Target, an antitoxin VbhA domain-containing protein: MSDKLDLEAQWPELFTQLDTKKRRAVVQSFAAAWHEGWKPNREDVENLTDYMRGAIDRPEYERRATETAECQRAAPQDIKTV

Starting nanobody (numbered sequentially, not by an antibody scheme): EVQLVESGGGVVQPGRSLRLSCAASGFSLEFNTMHWVRQAPGKGLEWIGYIGLLDDTDYNPSLKSLVTISRDDSTNTLYLQMNSLRAEDTAIYYCAKPRGVLIEFTDNLDRYYWGKGTLVTVSS

The two are predicted to dock like this:
């Protein structure tokens, strides 16, 4: 896995309607989450960029964020507990 | 490691103002949504408000005229300014950081990092 996070290179179309200030805010927010274990995925990036550009409101943003988190809640069921 | 330490609580007289602080470490406040939440004795959690990206803020409508959330990115410190304090504002006050990309405050408390809280007692 790469040691770099470059969301604008990976999904450039999601950023086309954001000005420079909003692009930086989005990129830095995900960089912070990545440091804490966030797994890069298109759904989360599209959700935040849609919110920042005004395409969706806050309730819809939160609904999508919760749905993505639930899809990624893969059980940490280990058969060993020591 | 994410750590949040609230401070600035204490005993204050009704009608006074108080500013609470939340010192954050292990992440940058500038690029994260942060919440203030309180819990009065014998009551559930009450959401106060948040501050997020590019100073996106919103407040509990019942508290909006009495509180202001701000931050100082150079010291990585979150603030809650409270004015015209009343006895019903007696509570433990917490700052909270969502895991991931949430903005709204939800009942799923496991989705947040929490501070230890700071007690505010409004008493004559």
């Amino acid at each position: 896995m790469s040691d770099k996070l470059d969301l604008e290179a990976q999904w450039p179309e999601l950023f086309t309607q954001l000005d420079t200030k909003k692009r930086r805010a989005v990129v830095q927010s995900f960089a912070a989450a990545w440091h804490e274990g966030w797994k890069p995925n298109r759904e989360d990036v599209e959700n935040l960029t849609d919110y920042m550009r005004g395409a969706i409101d806050r309730p819809e943003y939160e609904r999508r964020a919760t749905e993505t988190a639930e899809c990624q809640r893969a059980a940490p069921q280990d058969i060993k507990t020591v | 490691e994410v750590q949040l330490v609230e401070s600035g609580g204490g005993v204050v007289q009704p009608g006074r103002s108080l500013r609470l602080s939340c010192a954050a470490s292990g992440f940058s406040l500038e690029f994260n949504t942060m919440h203030w939440v309180r819990q009065a004795p014998g009551k559930g959690l009450e959401w106060i408000g948040y501050i997020g990206l590019l100073d996106d803020t919103d407040y509990n409508p019942s508290l909006k005229s009495l509180v202001t959330i701000s931050r100082d990115d150079s010291t990585n410190t979150l603030y809650l300014q409270m004015n015209s304090l009343r006895a019903e504002d007696t509570a433990i006050y917490y700052c909270a950081k969502p895991r991931g990309v949430l903005i709204e405050f939800t009942d799923n408390l496991d989705r947040y990092y929490w501070g230890k809280g700071t007690l505010v007692t409004v008493s004559s």

All structures and binding effects described here were predicted by computation, and none was measured.

## Trial 1: E104R

The E104R change in CDR3 left predicted affinity about level with that of the starting design, the first baseline. Binder Glu104 had rested against target Arg58 and Glu62, with a salt bridge to the former and a backbone hydrogen bond to the latter. Arginine stayed against Glu62 and traded the other interactions for a hydrogen bond to target Thr66. That bond, along with a positive charge near Glu62, may have offset the losses. The change was not kept.

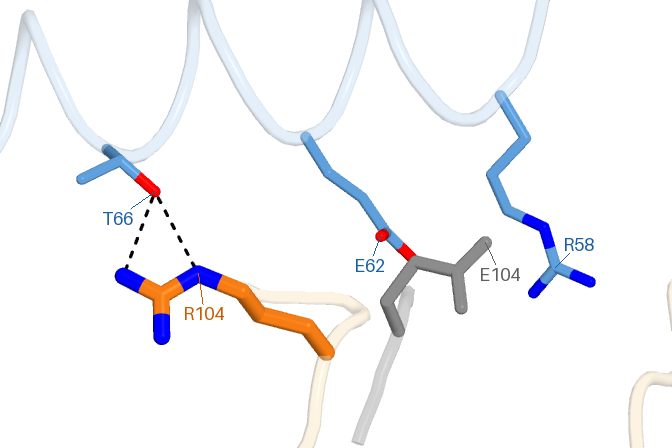
E104R with target Arg58, Glu62 and Thr66, showing the old side chain in gray, the new one in orange and the target residues in blue. Each close-up shows one of several predicted models, with close polar atoms joined by dashes; a bond that most other predictions lack is treated as absent in the text.

## Trial 2: G26N and L102V

Combining G26N in CDR1 with L102V in CDR3 made no appreciable difference in silico. Binder position 26 had no lasting contact with the target as either glycine or asparagine. Binder Leu102 had sat against target Ala65, which the shorter valine only grazed. The full reach of leucine therefore seemed dispensable, although neither change was tested alone. The baseline stayed as it was.

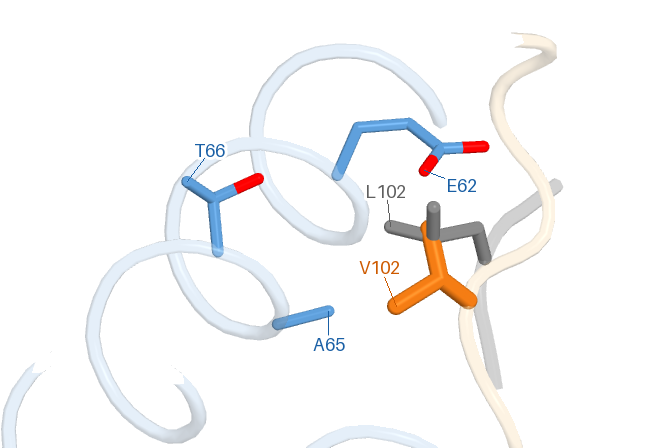
L102V with target Glu62, Ala65 and Thr66.

## Trial 3: E104Y

With E104Y in CDR3, the nanobody was predicted to bind about as tightly as the baseline. Like arginine, tyrosine lay against target Glu62 and hydrogen-bonded to Thr66, while giving up the contacts with Arg58 and the backbone bond to Glu62. Both replacements are long and have a polar tip, so reaching Thr66 may have compensated in each case. Binder Glu104 was retained.

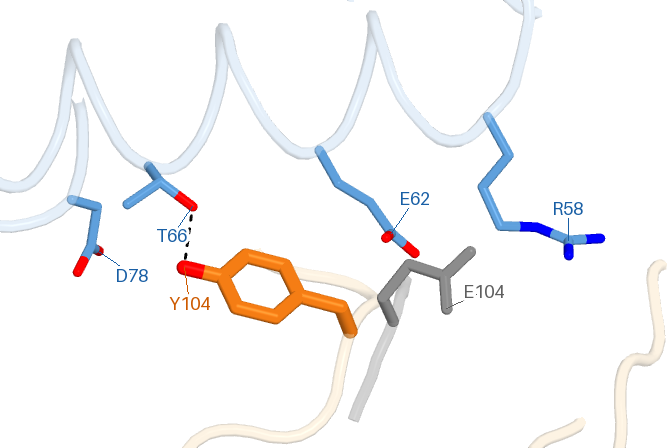
E104Y with target Arg58, Glu62, Thr66 and Asp78.

## Trial 4: T106S

T106S, also in CDR3, was predicted neither to stabilize nor to destabilize the complex. The change removed a methyl group and preserved the hydroxyl, and neither residue engaged the target in a sustained way. A neutral result was consistent with so small a change outside the contact surface, and it was not adopted in this trial.

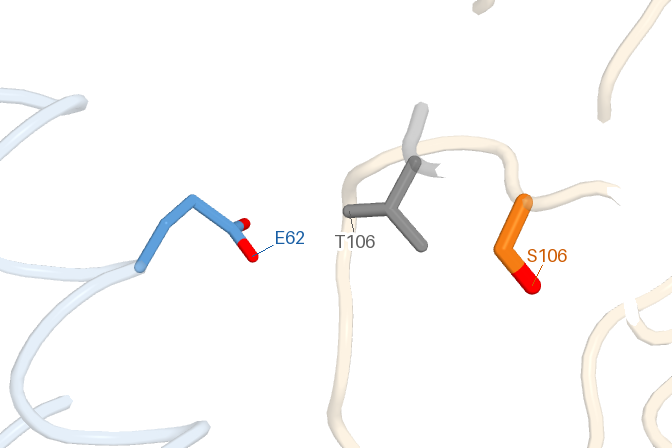
T106S with target Glu62.

## Trial 5: R111S

Predicted affinity held roughly steady after R111S in CDR3. Binder Arg111 had only brushed target Thr66, and serine made no persistent contact. Even a large, charged side chain apparently contributed little from the fringe of the interface. The starting design remained the baseline.

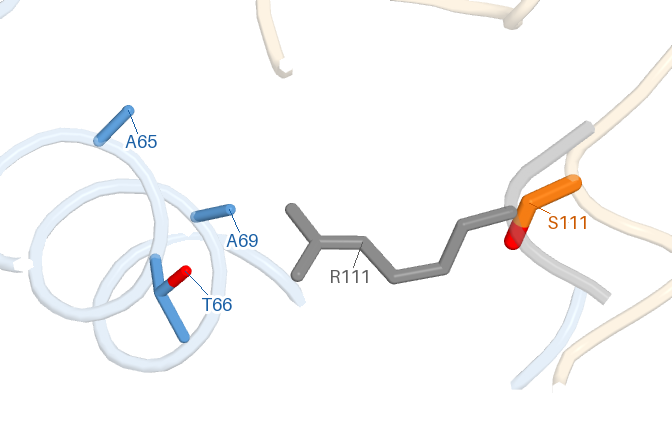
R111S with target Ala65, Thr66 and Ala69.

## Trial 6: P98S

P98S, near the start of CDR3, was predicted to stabilize the complex. Binder Pro98 had made no regular contact with the target, and serine came only into glancing contact with target Glu36. Elsewhere, the backbone hydrogen bond between binder Phe31 and target Ser29 disappeared.

These contacts did not account for the gain. Proline restricts the backbone and lacks an amide hydrogen, so its replacement may have let CDR3 settle into a more suitable shape. P98S was carried into the new baseline.

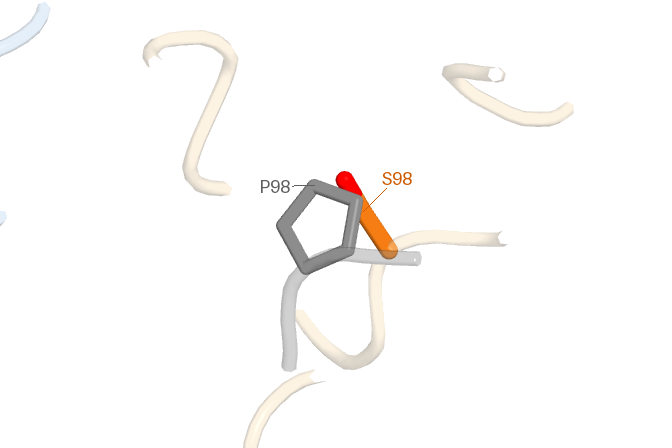
P98S, with no target residue near enough to be drawn.

## Trial 7: L54K

The L54K variant, altered in CDR2, ranked far lower than the new baseline. Binder Leu54 had nestled among target Lys21, Lys22, Ala25 and Met52, where the aliphatic stems of the lysines can join alanine and methionine in a nonpolar patch. The variant could not be placed reliably on the target, so its contacts were unknown. Plausibly, lysine both spoiled the hydrophobic fit and brought a positive charge up to the target's lysines. The change was discarded.

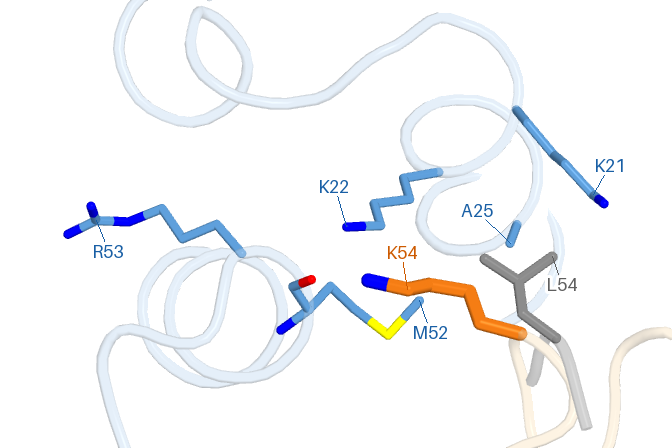
L54K, with the variant laid onto the earlier design's pose, beside target Lys21, Lys22, Ala25, Met52 and Arg53.

## Trial 8: K97D and L102Y

Together, the CDR3 changes K97D and L102Y underperformed badly in silico. In the baseline, binder Lys97 formed a salt bridge with target Glu36, and binder Leu102 leaned on target Ala65. No dependable binding arrangement emerged for the variant.

Aspartate at 97 would replace attraction to Glu36 with possible repulsion, while tyrosine at 102 would need more room than leucine. Either could have been responsible, and the trial did not separate them. Neither was kept.

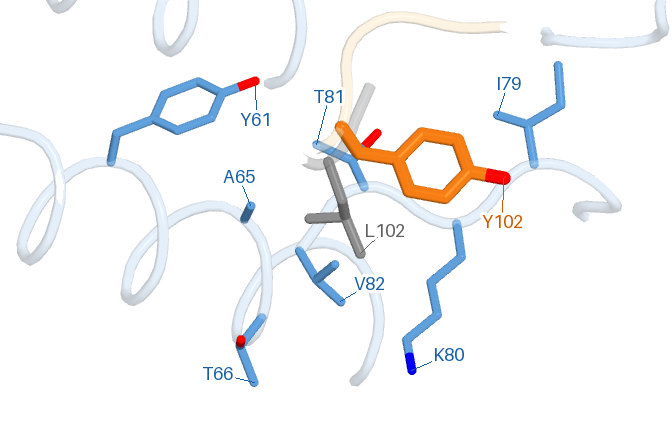
L102Y with target Tyr61, Ala65, Thr66, Ile79, Lys80, Thr81 and Val82.

## Trial 9: N32H

Predicted affinity decreased with N32H in CDR1. Binder Asn32 had just skimmed target Ala32, whereas the larger histidine pressed against it. The closer contact did not explain the decline, though the ring may have been awkward to accommodate or partly buried without a hydrogen-bond partner. The baseline kept its asparagine.

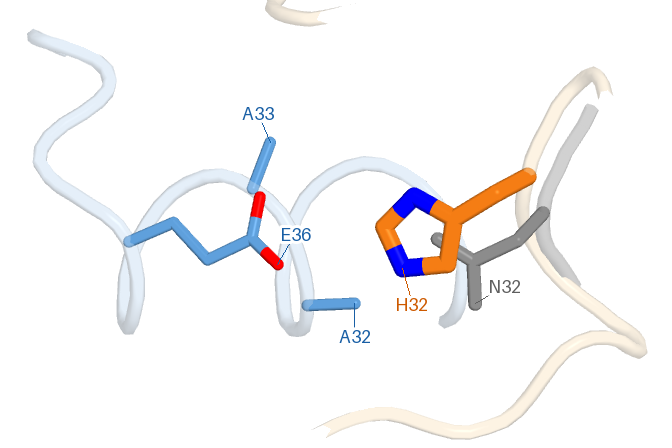
N32H with target Ala32, Ala33 and Glu36.

## Trial 10: E104L

The nanobody carrying E104L in CDR3 was predicted to bind more weakly. In this baseline, binder Glu104 lay against target Glu62 and made a backbone hydrogen bond to it, despite their like charges. Leucine removed the charge conflict and kept the packing, but lost the bond. Its neighbor, binder Ile103, also lost its own backbone bond to Glu62 and its contact with target Tyr51.

Unlike the arginine and tyrosine tried earlier, leucine had no polar tip to offer target Thr66. This stretch of the loop seemed to have loosened without compensation, and the change was dropped.

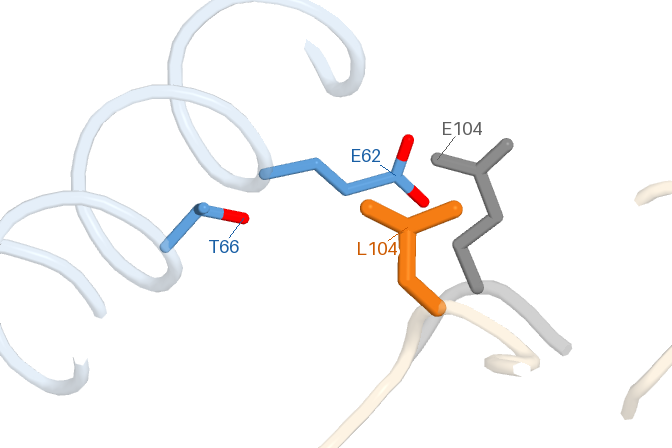
E104L with target Glu62 and Thr66.

## Trial 11: L54G

L54G in CDR2 was predicted to destabilize the complex severely. Without a side chain, binder position 54 lost its hold on target Lys21, Lys22, Ala25 and Met52. The backbone hydrogen bond from binder Phe31 to target Ser29 returned but did not make up the difference. Since glycine added no charge, the result suggested that leucine's packing mattered in itself, although extra backbone flexibility could also have contributed. Leu54 stayed.

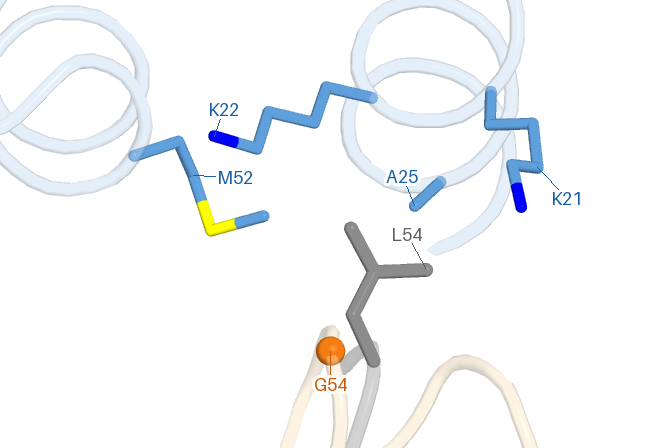
L54G with target Lys21, Lys22, Ala25 and Met52.

## Trial 12: T106S and N108D

Pairing T106S with N108D in CDR3 gave a design that outperformed the baseline in silico. Neither position was in stable contact with the target before or after, so the contacts offered no explanation. An effect on loop shape or overall charge was possible.

T106S alone had been neutral, which hinted at a role for N108D or for the combination, but that test predated P98S and N108D was not tried alone. Both changes joined P98S in the baseline.

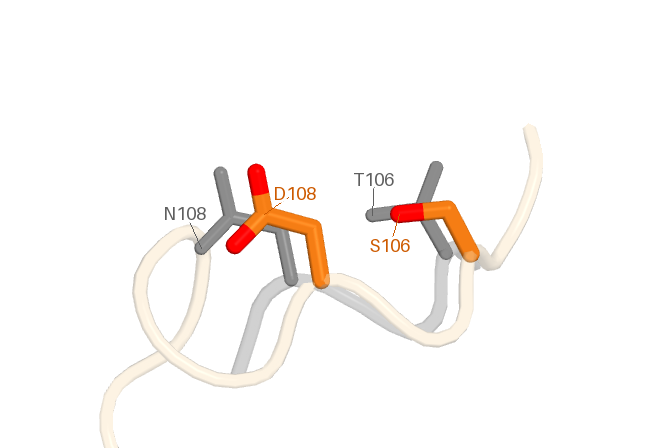
T106S and N108D, with no target residue close enough to be shown.

## Trial 13: L54Y

Predicted affinity decreased sharply with L54Y in CDR2. Tyrosine preserved leucine's contacts with target Lys21, Lys22, Ala25 and Met52 and added a hydrogen bond to the backbone of Lys22. Binder Phe31 also regained its backbone bond to target Ser29.

Nothing in these richer contacts explained the loss. Taken with the lysine and glycine results, it suggested that the patch suited a medium-sized aliphatic side chain, and that a rigid aromatic ring fitted only at some cost. The change was set aside.

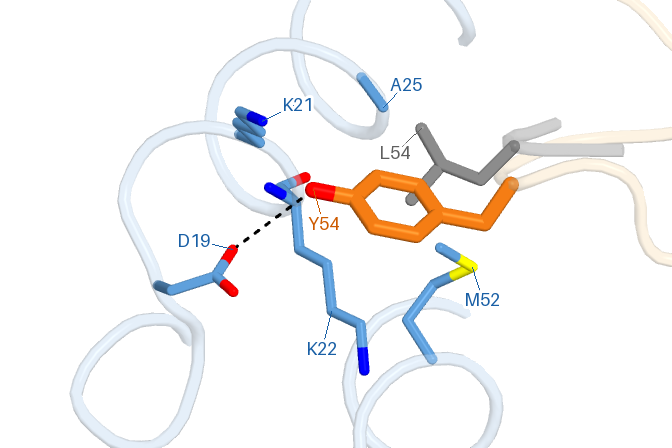
L54Y with target Asp19, Lys21, Lys22, Ala25 and Met52.

## Trial 14: R99I

After R99I in CDR3, the nanobody was predicted to bind more tightly. Despite their opposite charges, binder Arg99 had made only marginal contact with target Glu36, which was already paired with binder Lys97. Isoleucine settled against Glu36, perhaps along the nonpolar part of its side chain. A compact, branched residue may have served better here than a flexible charged one with no salt bridge to the target. R99I was added to the baseline.

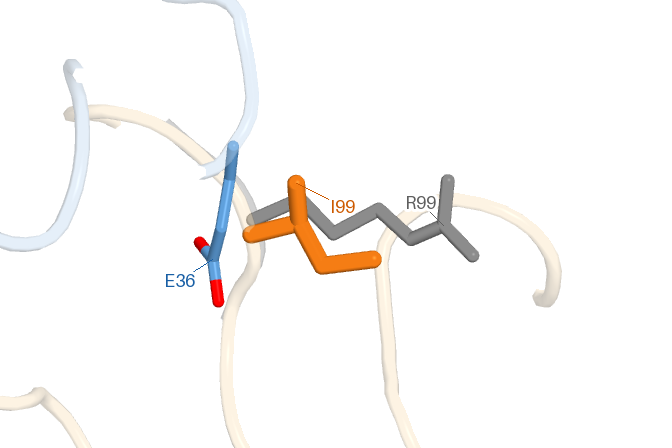
R99I with target Glu36.

## Trial 15: S98D and L102W

The CDR3 combination of S98D and L102W ranked much lower than the baseline. Binder Leu102 had contacted target Glu62 and Ala65. Tryptophan extended that footprint to Thr66 and Ala69 and hydrogen-bonded to Thr66. Meanwhile, aspartate at 98 lost serine's light contact with target Glu36, binder Lys97 lost its salt bridge to Glu36, and binder Asp56 no longer rested against target Tyr51.

A negative charge next to Lys97 may have disturbed the salt bridge, or the bulky indole may have shifted the binder. The loss could not be assigned to either change, and both were rejected.

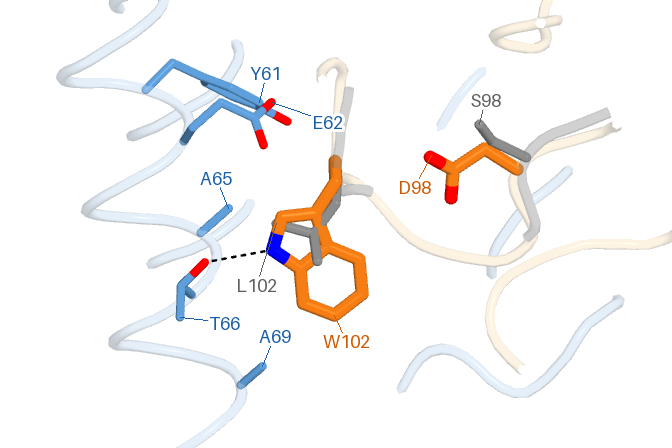
L102W and S98D with target Tyr61, Glu62, Ala65, Thr66 and Ala69.

## Trial 16: V101Y

V101Y in CDR3 was predicted to destabilize the complex greatly. Binder Val101 had tucked against target Phe30 while making a backbone hydrogen bond to target Tyr61. Tyrosine still met Phe30 and reached on to target Trp38 and Asp44, hydrogen-bonding to the latter, but the bond to Tyr61 was gone. The larger ring probably displaced the loop backbone from a position that valine had allowed. The baseline was unchanged.

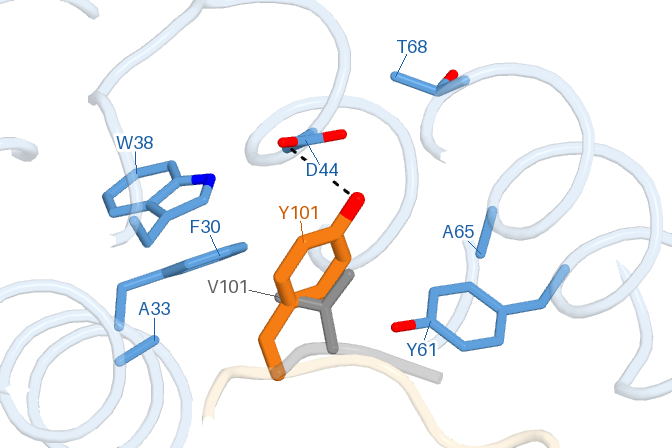
V101Y with target Phe30, Ala33, Trp38, Asp44, Tyr61, Ala65 and Thr68.

## Trial 17: E104Y

Repeated on the current baseline, E104Y in CDR3 was predicted to make binding far weaker. Here binder Glu104 had a salt bridge to target Arg58 and a backbone hydrogen bond to the like-charged Glu62. Tyrosine retained only the packing against Glu62, without the bond to target Thr66 seen in trial 3.

The effects spread across the interface. Binder Glu30 lost its salt bridge to target Arg24, binder Phe31 came away from the same arginine, and binder Leu53 lost contact with target Leu48. Binder Arg111 also ended up near the like charge of target Arg73. The changes accumulated in CDR3 may have left the loop less able to accommodate a once-neutral substitution. Glu104 was kept.

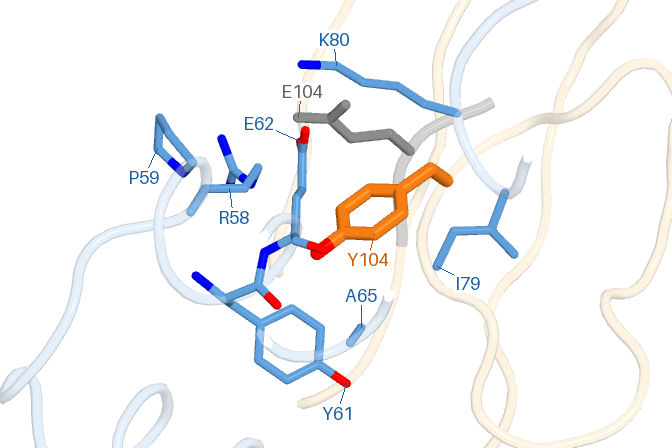
E104Y with target Arg58, Pro59, Tyr61, Glu62, Ala65, Ile79 and Lys80.

## The resulting design

The best design came from trial 14 and carried P98S, R99I, T106S and N108D, all in CDR3. It ranked far higher than the starting nanobody, and its interface was predicted with confidence.

Final sequence: EVQLVESGGGVVQPGRSLRLSCAASGFSLEFNTMHWVRQAPGKGLEWIGYIGLLDDTDYNPSLKSLVTISRDDSTNTLYLQMNSLRAEDTAIYYCAKSIGVLIEFSDDLDRYYWGKGTLVTVSS

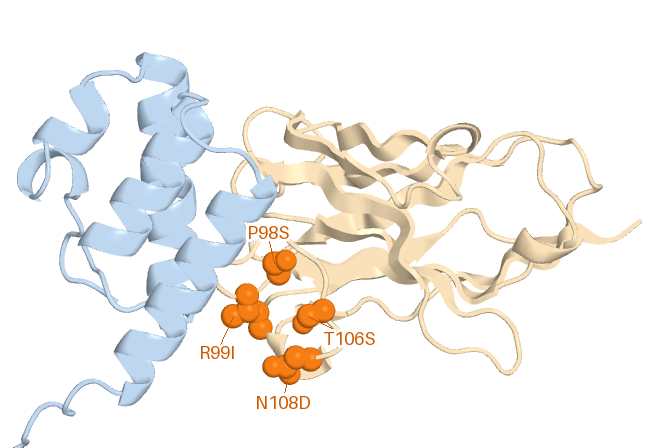
The whole final complex, with the target in pale blue, the binder in pale orange and the side chains that differ from the start as orange spheres.

## What the predictions favor

The clearest preference was for leucine at binder position 54, against target Lys21, Lys22, Ala25 and Met52. In CDR3, the predictions favored compact nonpolar residues: Ile99 against target Glu36, and Val101 against target Phe30 with a backbone bond to Tyr61. Binder Ile103 and Glu104 held target Glu62 through backbone bonds, and glutamate, able to pair with target Arg58, was preferred at 104 on the later baselines. Leucine or valine appeared sufficient at 102. Serine over proline at 98 and the Ser106 and Asp108 pair were also favored, possibly through loop shape.

The final model also had salt bridges from binder Glu30, Asp58 and Lys97 to target Arg24, Arg58 and Glu36, respectively. Binder Phe31 and Leu53 covered the helix around target Ala25, binder Tyr50 met target Arg58, and binder Asp56 hydrogen-bonded to target Tyr61's helical neighbor Tyr51. None of these binder residues was changed alone, so the case for them rested mainly on their modelled contacts.

The predictions disfavored lysine, glycine or tyrosine at binder position 54, histidine at 32, tyrosine at 101 and, once CDR3 had changed, leucine or tyrosine at 104. They also disfavored aspartate at 97 or 98 combined with a large aromatic residue at 102. Bigger side chains repeatedly gained contacts while predicted affinity fell, so this target appeared to favor a close fit that preserved the CDR3 backbone bonds and the existing salt bridges.